Client: What is the target?

Consultant: An Aspergillus protein annotated as "Tat pathway signal sequence", possibly just one domain of it.

Client: The target sequence is: MLTSQTAPVNPLVEYETRTFYRSRGDDKSPFQGWPDDEKDRLWLESYHSGLFTYVDREAAMQLPNVTSRVAEPGLEDQYMVVLDVFHQLHCLNFIRQAFYPERYGRSMYHKDGTLDYCTWLHIDHCIDQVRQSLICSADTSIIPVQWNDATKSMRPRVDTIHTCKKYDQLLKWTIGRNLSDFRGAALVVEDEVGGLRIEDYLEDKATGKIQVAESECHAI

My starting design, a 90-residue minibinder, is: SEELERKIRNTADFFIIVDRVRAVMNDANASEEEEKARLREVRAQLQAQAEVDPARRPVIQEFIDKIDAVIYGPDYEAAERDLNALLSQF

Co-folded model of the target and the binder:
Amino acid sequence: MLTSQTAPVNPLVEYETRTFYRSRGDDKSPFQGWPDDEKDRLWLESYHSGLFTYVDREAAMQLPNVTSRVAEPGLEDQYMVVLDVFHQLHCLNFIRQAFYPERYGRSMYHKDGTLDYCTWLHIDHCIDQVRQSLICSADTSIIPVQWNDATKSMRPRVDTIHTCKKYDQLLKWTIGRNLSDFRGAALVVEDEVGGLRIEDYLEDKATGKIQVAESECHAI
Amino acid sequence: SEELERKIRNTADFFIIVDRVRAVMNDANASEEEEKARLREVRAQLQAQAEVDPARRPVIQEFIDKIDAVIYGPDYEAAERDLNALLSQF
């Protein structure tokens, strides 16, 4: 079974020490603030070109659920995947965009004021995916708490030191292997689905060993 | 590499323009005429983007065709539905 510990990119994982921005006052990151084109470019460049990549059939068959075969010429017998960190950043950016529907069009409401259930569901999904990611990583970095005489209150100093994977290396790996056609139909092989023989696929689906998602809304 | 950096920038710029199309189509306060005027502006941005990102010309042309159907076509409601369906893929 493939996990974050056994992912094909793992031999390239290195670690670095990083001090976080306090994200307030004079210590804000370039990702913060009222949206503009420069901020949108920074957010999108940090993950979007790395979203869709591929793994070989051996790796694909170790996944807990089937994945689509790549249709791109020259990538025979390759299967489409996403490293979860890029999906998690996509989710976080989707949540950020939902606060500015006049700029991004990601409103939970249709023009007539009724609920756009599918947009609401996508936002709700993104919040939950980020929640699970934070719990899974369980960052144990220690934040000092300081008394602030001016406000007569305790204030956490969130600009603390962390040990982090070198993100630029992960992004570089997936960008170098990025798929140009993420909307392409999966290659259909008469006796095969998702790298499985049709008989094995049907058996695994029936026993619950794999689950095939059925979306009430637009996927993604 | 320089080619990969260009691909990253072109991808971000394309999706920024797609967000602008989505914002135009979801503006509850715009009249049909205001909507069409804004769509003409975004159409021009899509045309310019196709020149710097020729690999995306086919998908950019899909957007342009759907936008033209909203601006100039005989069935505004159907054209709006078709453009929103395309947007939902992105």

Where does it sit?

Consultant: The binder's first helix lies along the target helix bearing D37, R41, L44, E45 and H48, with target I175 near one end and Y104 and K111 toward the other. The binder's tail reaches target F182 and R183. Every structure and binding effect here is a computer prediction, not a measurement.

Client: What do K7E, D13S and A23W together do to affinity?

Consultant: They lower predicted affinity sharply, leaving no reliable binding pose. Originally, binder K7 grazes target S49 and N178, D13 forms a salt bridge with target R41, and A23 rests against target R103. Lost charge pairing or tryptophan's bulk could be responsible, but the effects can't be separated. The starting design stays.

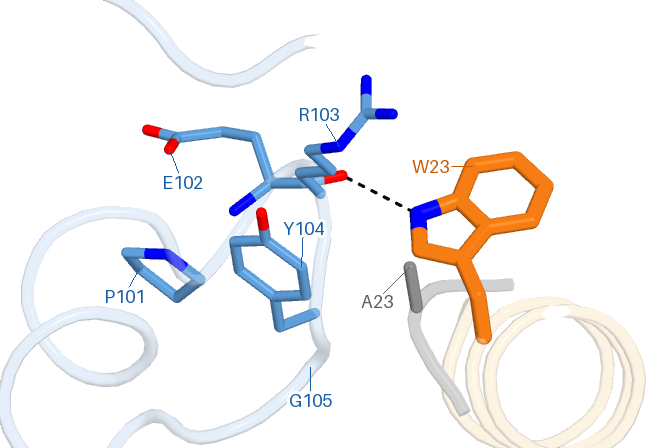
A23W near target R103 and Y104, with the old side chain gray, the new one orange and target residues blue. In every panel, a dashed line is a polar contact in that particular model; the text follows the consensus of the predictions, so the two can differ.

Client: Could you say whether E62D is a favourable change?

Consultant: It's predicted to be neutral, and isn't kept. Binder E62, in the third helix, forms a salt bridge with target R183, which the shorter aspartate loses. Binder F90 also trades contact with target F182 for a backbone hydrogen bond to target R106. The bridge looks dispensable.

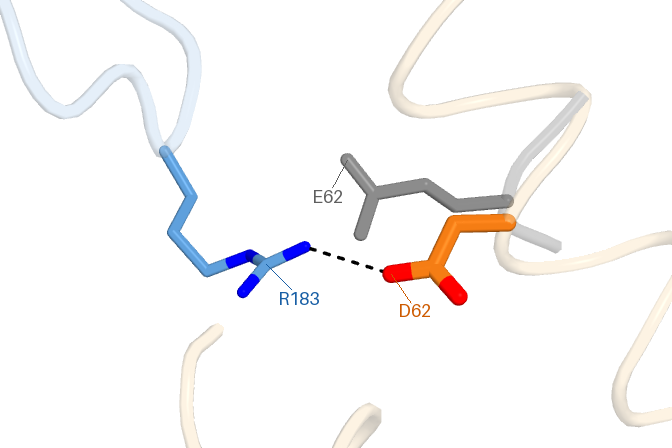
E62D beside target R183.

Client: Estimate whether A12V improves, impairs or maintains binding.

Consultant: It likely impairs binding, so alanine stays. Binder A12 sits against target R41 and L44. Valine keeps those and adds target E45, but binder I16 loses its contact with R41. I infer that the space is tight and a branched side chain disturbs the neighbouring fit.

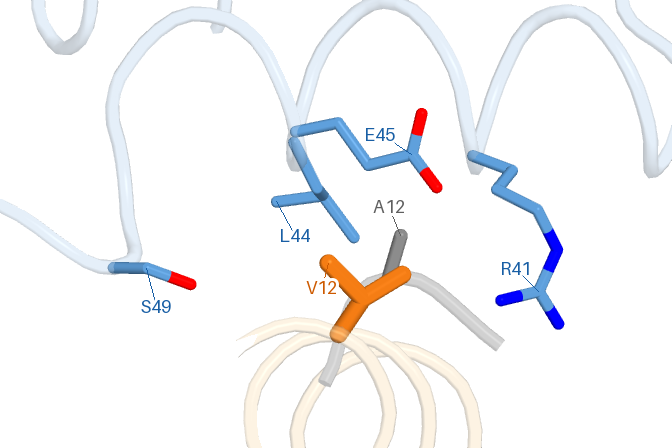
A12V among target R41, L44, E45 and S49.

Client: So if I introduce L86Q, does binding go down?

Consultant: No, predicted binding holds steady, and the mutant isn't adopted. Binder L86, in the fourth helix, only brushes target R183, and glutamine makes no lasting contact. Hydrogen bonds appear elsewhere, including from binder R22 to the backbone of target Y104, without net benefit. Position 86 seems peripheral.

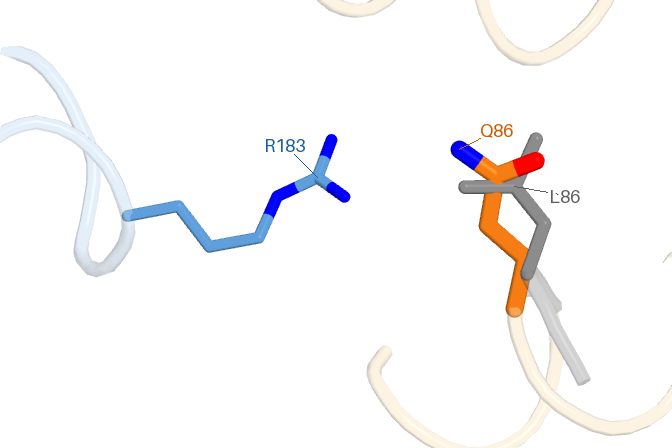
L86Q near target R183.

Client: What do F15Y, D19E and A28S do to affinity?

Consultant: They lower it greatly in the prediction, and are dropped. Binder Y15 adds target L44 to phenylalanine's contact with H48. The longer E19 stays against target Y104 but loses aspartate's hydrogen bond to Q97. S28 touches target K111 as alanine does, yet K111 loses its salt bridges to binder E35 and E80 and its hydrogen bond to the M25 backbone. Those polar losses may explain the fall, though no single replacement can be blamed.

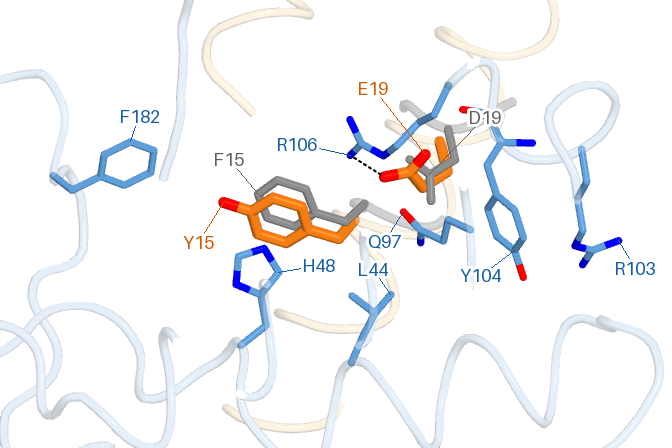
F15Y and D19E near target L44, H48, Q97 and Y104.

Client: Is the combination of I16L, N26D and E80D favourable?

Consultant: No, it's predicted to be strongly unfavourable, so the starting design remains the best design so far. Binder L16 meets target D40, R41 and L44 just as isoleucine does, and position 26 stays at the fringe. The shorter D80 loses the salt bridge to target K111, which also parts from binder E35 and M25. Binder D19 leaves target Y104 too. Disruption around K111 is again a plausible cause.

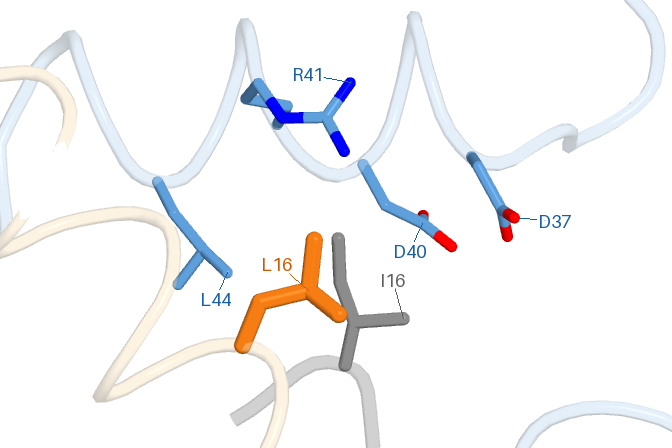
I16L against target D37, D40, R41 and L44.

Client: Estimate how E62T affects binding.

Consultant: It likely maintains binding, and isn't carried forward. Threonine removes the binder's charge here along with the salt bridge to target R183. As with aspartate, that costs little, perhaps because water competes well for an exposed charge pair.

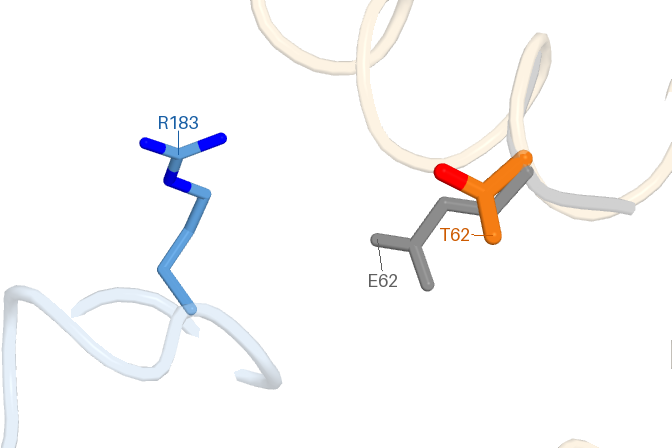
E62T beside target R183.

Client: If I introduce D19Y, R22F and E62Y, does binding go down?

Consultant: Yes, predicted binding drops, and none is kept. Binder Y19 retains the links to target Q97 and Y104 and adds D40 and L44. F22 stays by target G105 and R106 and removes arginine's like-charge pairing with R106, but loses Y104. Y62 exchanges the bridge to target R183 for contact with L202, and binder Q89 loses its hydrogen bond to R183. The contacts don't clearly explain the result, but extra aromatic surface is no guarantee of a better fit.

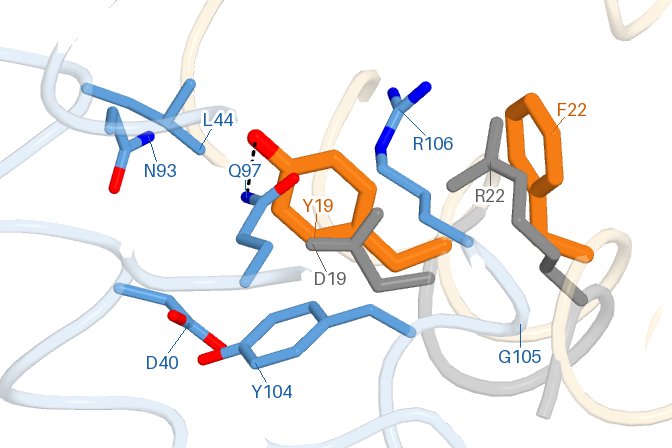
D19Y and R22F near target D40, L44, Q97, Y104, G105 and R106.

Client: What does I8V do to affinity?

Consultant: It raises predicted affinity, and this mutant becomes the best design so far. Binder position 8 lies against target E45 and I175 with either residue, so the contacts don't explain the gain. Valine is one methylene smaller and still hydrophobic, which may let the helix settle more comfortably.

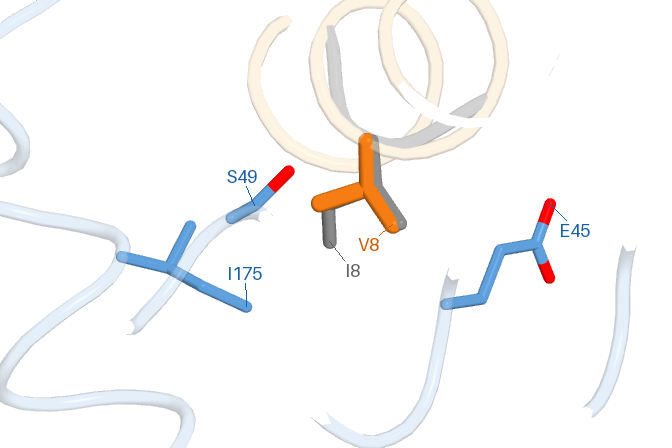
I8V among target E45, S49 and I175.

Client: On that design, could you say whether V8S, M25W and F90Q are favourable together?

Consultant: No, they're predicted to be unfavourable, so the I8V mutant stays. Binder S8 gives up valine's packing against target E45 and I175 for a hydrogen bond to S49. W25 keeps the backbone bond to target K111, while Q90 loses phenylalanine's contacts with target F182 and R183. The links from binder E80 to K111 and Q89 to R183 also go. Lost nonpolar packing is one possible reason.

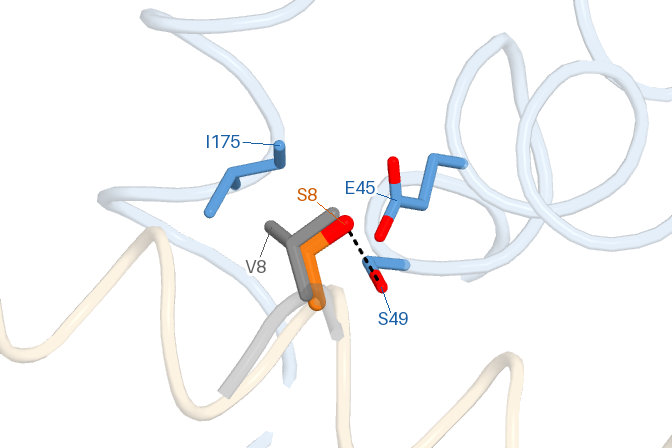
V8S among target E45, S49 and I175.

Client: Estimate whether K7R, F15L and Q89A improve, impair or maintain binding.

Consultant: They likely improve it, and all three join V8 in the best design so far. Where lysine only skims target S49, binder R7 hydrogen-bonds to the backbone of target I175. L15 covers target L44 and H48 as phenylalanine does, with less bulk. A89 gives up glutamine's hydrogen bond to target R183, and binder R22 gains one to the backbone of target Y104. Arginine's reach or leucine's fit could help, but neither is isolated.

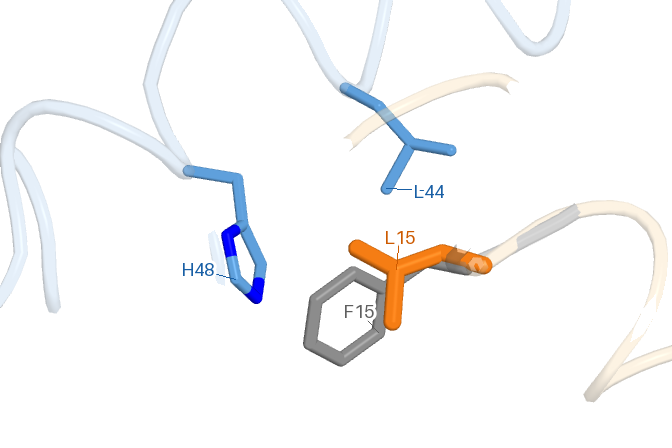
F15L against target L44 and H48.

Client: So if I add R7Q, D13N and L86I, does binding go down?

Consultant: No, it's expected to hold steady, and they aren't retained. Binder Q7 loses the bond to target I175, N13 turns the salt bridge with target R41 into a hydrogen bond, and I86 loses a faint touch on target R183. Unless the effects cancel, neither arginine's bond nor the charge at 13 is essential.

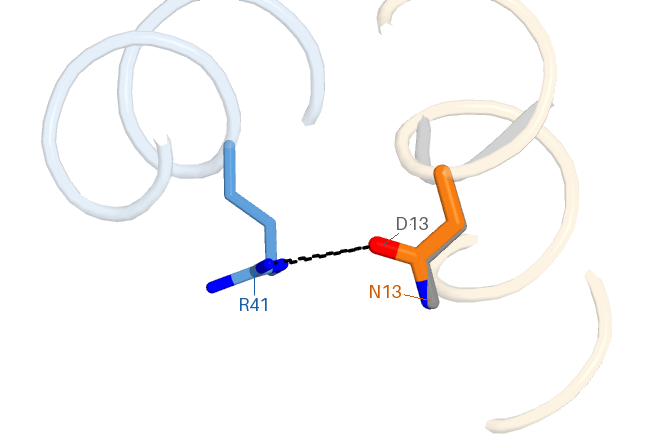
D13N beside target R41.

Client: What does E35K do to affinity?

Consultant: It lowers predicted affinity, so glutamate stays. Binder E35, in the second helix, forms a salt bridge with target K111, and lysine puts a positive charge beside it instead. Binder M25 also loses its backbone bond to K111, and R22 its bond to target Y104. Repulsion probably unsettles this end of the interface, and here a lone replacement is responsible.

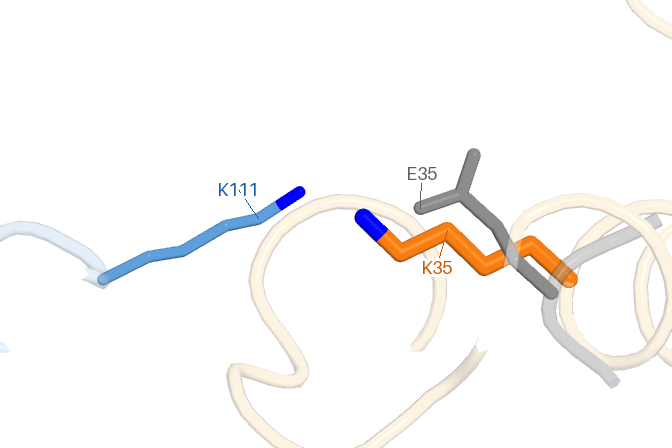
E35K near target K111.

Client: Are V8E, R20A and F90Q favourable as a set?

Consultant: No, the prediction is strongly unfavourable, and they're discarded. Binder E8 still touches target S49 and I175 but loses E45, possibly because the two acids repel. A20 can't form arginine's salt bridge with target D37. Q90 touches target F182 but loses contact with R183 and the backbone bond to R106. Any of these could contribute.

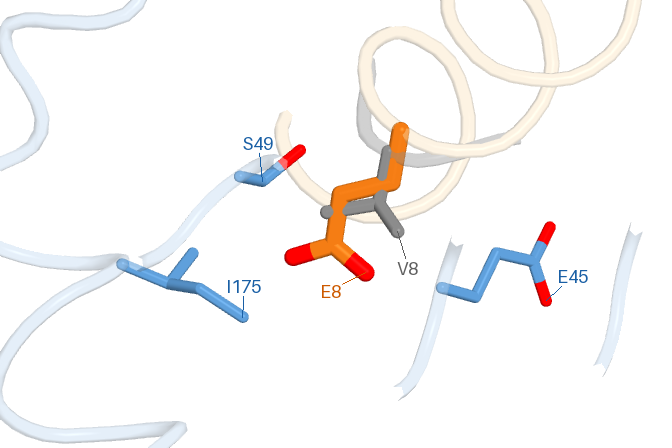
V8E among target E45, S49 and I175.

Client: Estimate what R9Y does to binding.

Consultant: It likely impairs binding, so arginine stays. In the best design so far, binder R9 lies along target R41 and E45 and forms a salt bridge with E45. Tyrosine keeps only the R41 contact. Pairing with E45 apparently outweighs the cost of sitting near another positive charge.

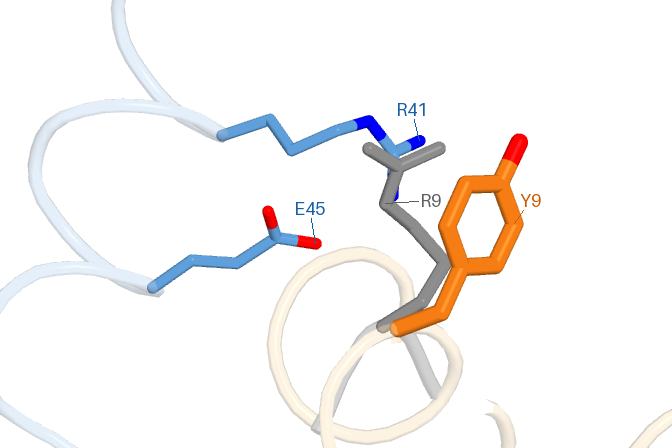
R9Y beside target R41 and E45.

Client: If I introduce M25A, does binding go down?

Consultant: No, computed binding holds steady, and methionine is left in place. Binder position 25 hydrogen-bonds to target K111 through its backbone, which alanine does equally well. The side chain seems to add little.

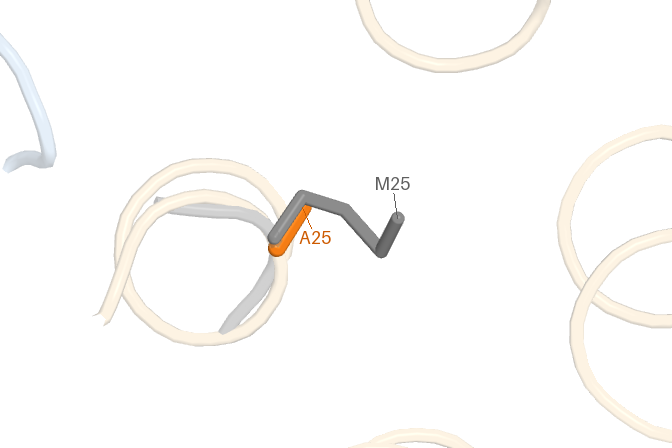
M25A, with no target residue close enough to be drawn.

Client: What does D65T do to affinity?

Consultant: Nothing meaningful; predicted affinity holds steady, and it isn't kept. Neither aspartate nor threonine at this spot in the binder's third helix makes lasting contact with the target, which probably explains the indifference.

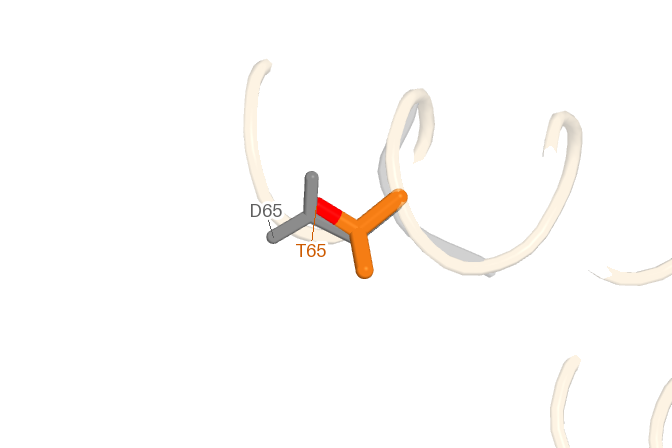
D65T, with no target residue near enough to be shown.

Client: Which design is best overall?

Consultant: The one carrying K7R, I8V, F15L and Q89A. It has a confidently modelled interface and is predicted to bind better than the start.

Its sequence is: SEELERRVRNTADFLIIVDRVRAVMNDANASEEEEKARLREVRAQLQAQAEVDPARRPVIQEFIDKIDAVIYGPDYEAAERDLNALLSAF

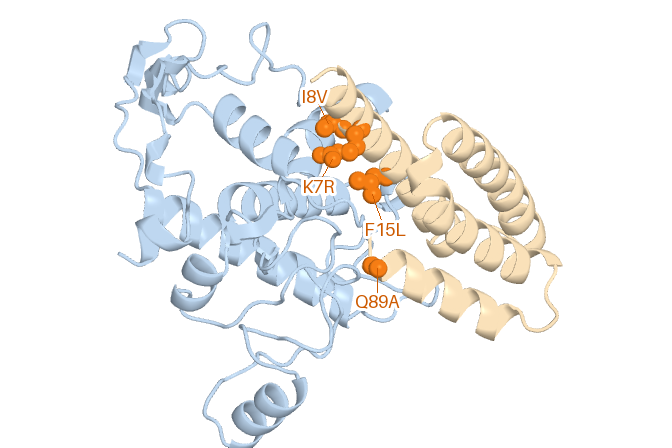
The whole final complex, with the target pale blue, the binder pale orange and side chains that differ from the start as orange spheres.

Client: So what does this target want from a binder?

Consultant: The predictions favour a first helix with compact nonpolar side chains: valine at binder position 8 against target E45, S49 and I175, and alanine at 12 against target L44. Leucine at 15 fits against target L44 and H48, though its benefit isn't isolated.

Around these, they favour complementary charges, most clearly binder R9 with target E45 and binder E35 with target K111. Binder E80 also pairs with K111, R20 with target D37, and D19 and R22 lie against target Y104. These look worth preserving, as does F90 by target R183, although the evidence comes from combined replacements. The side chains at binder positions 25, 62, 65 and 86 appear to matter little.

The predictions argue against extra bulk at binder position 12, tyrosine at 9 and positive charge facing target K111. Less certainly, they also argue against polar residues at 8 and added aromatics at 19 and 22.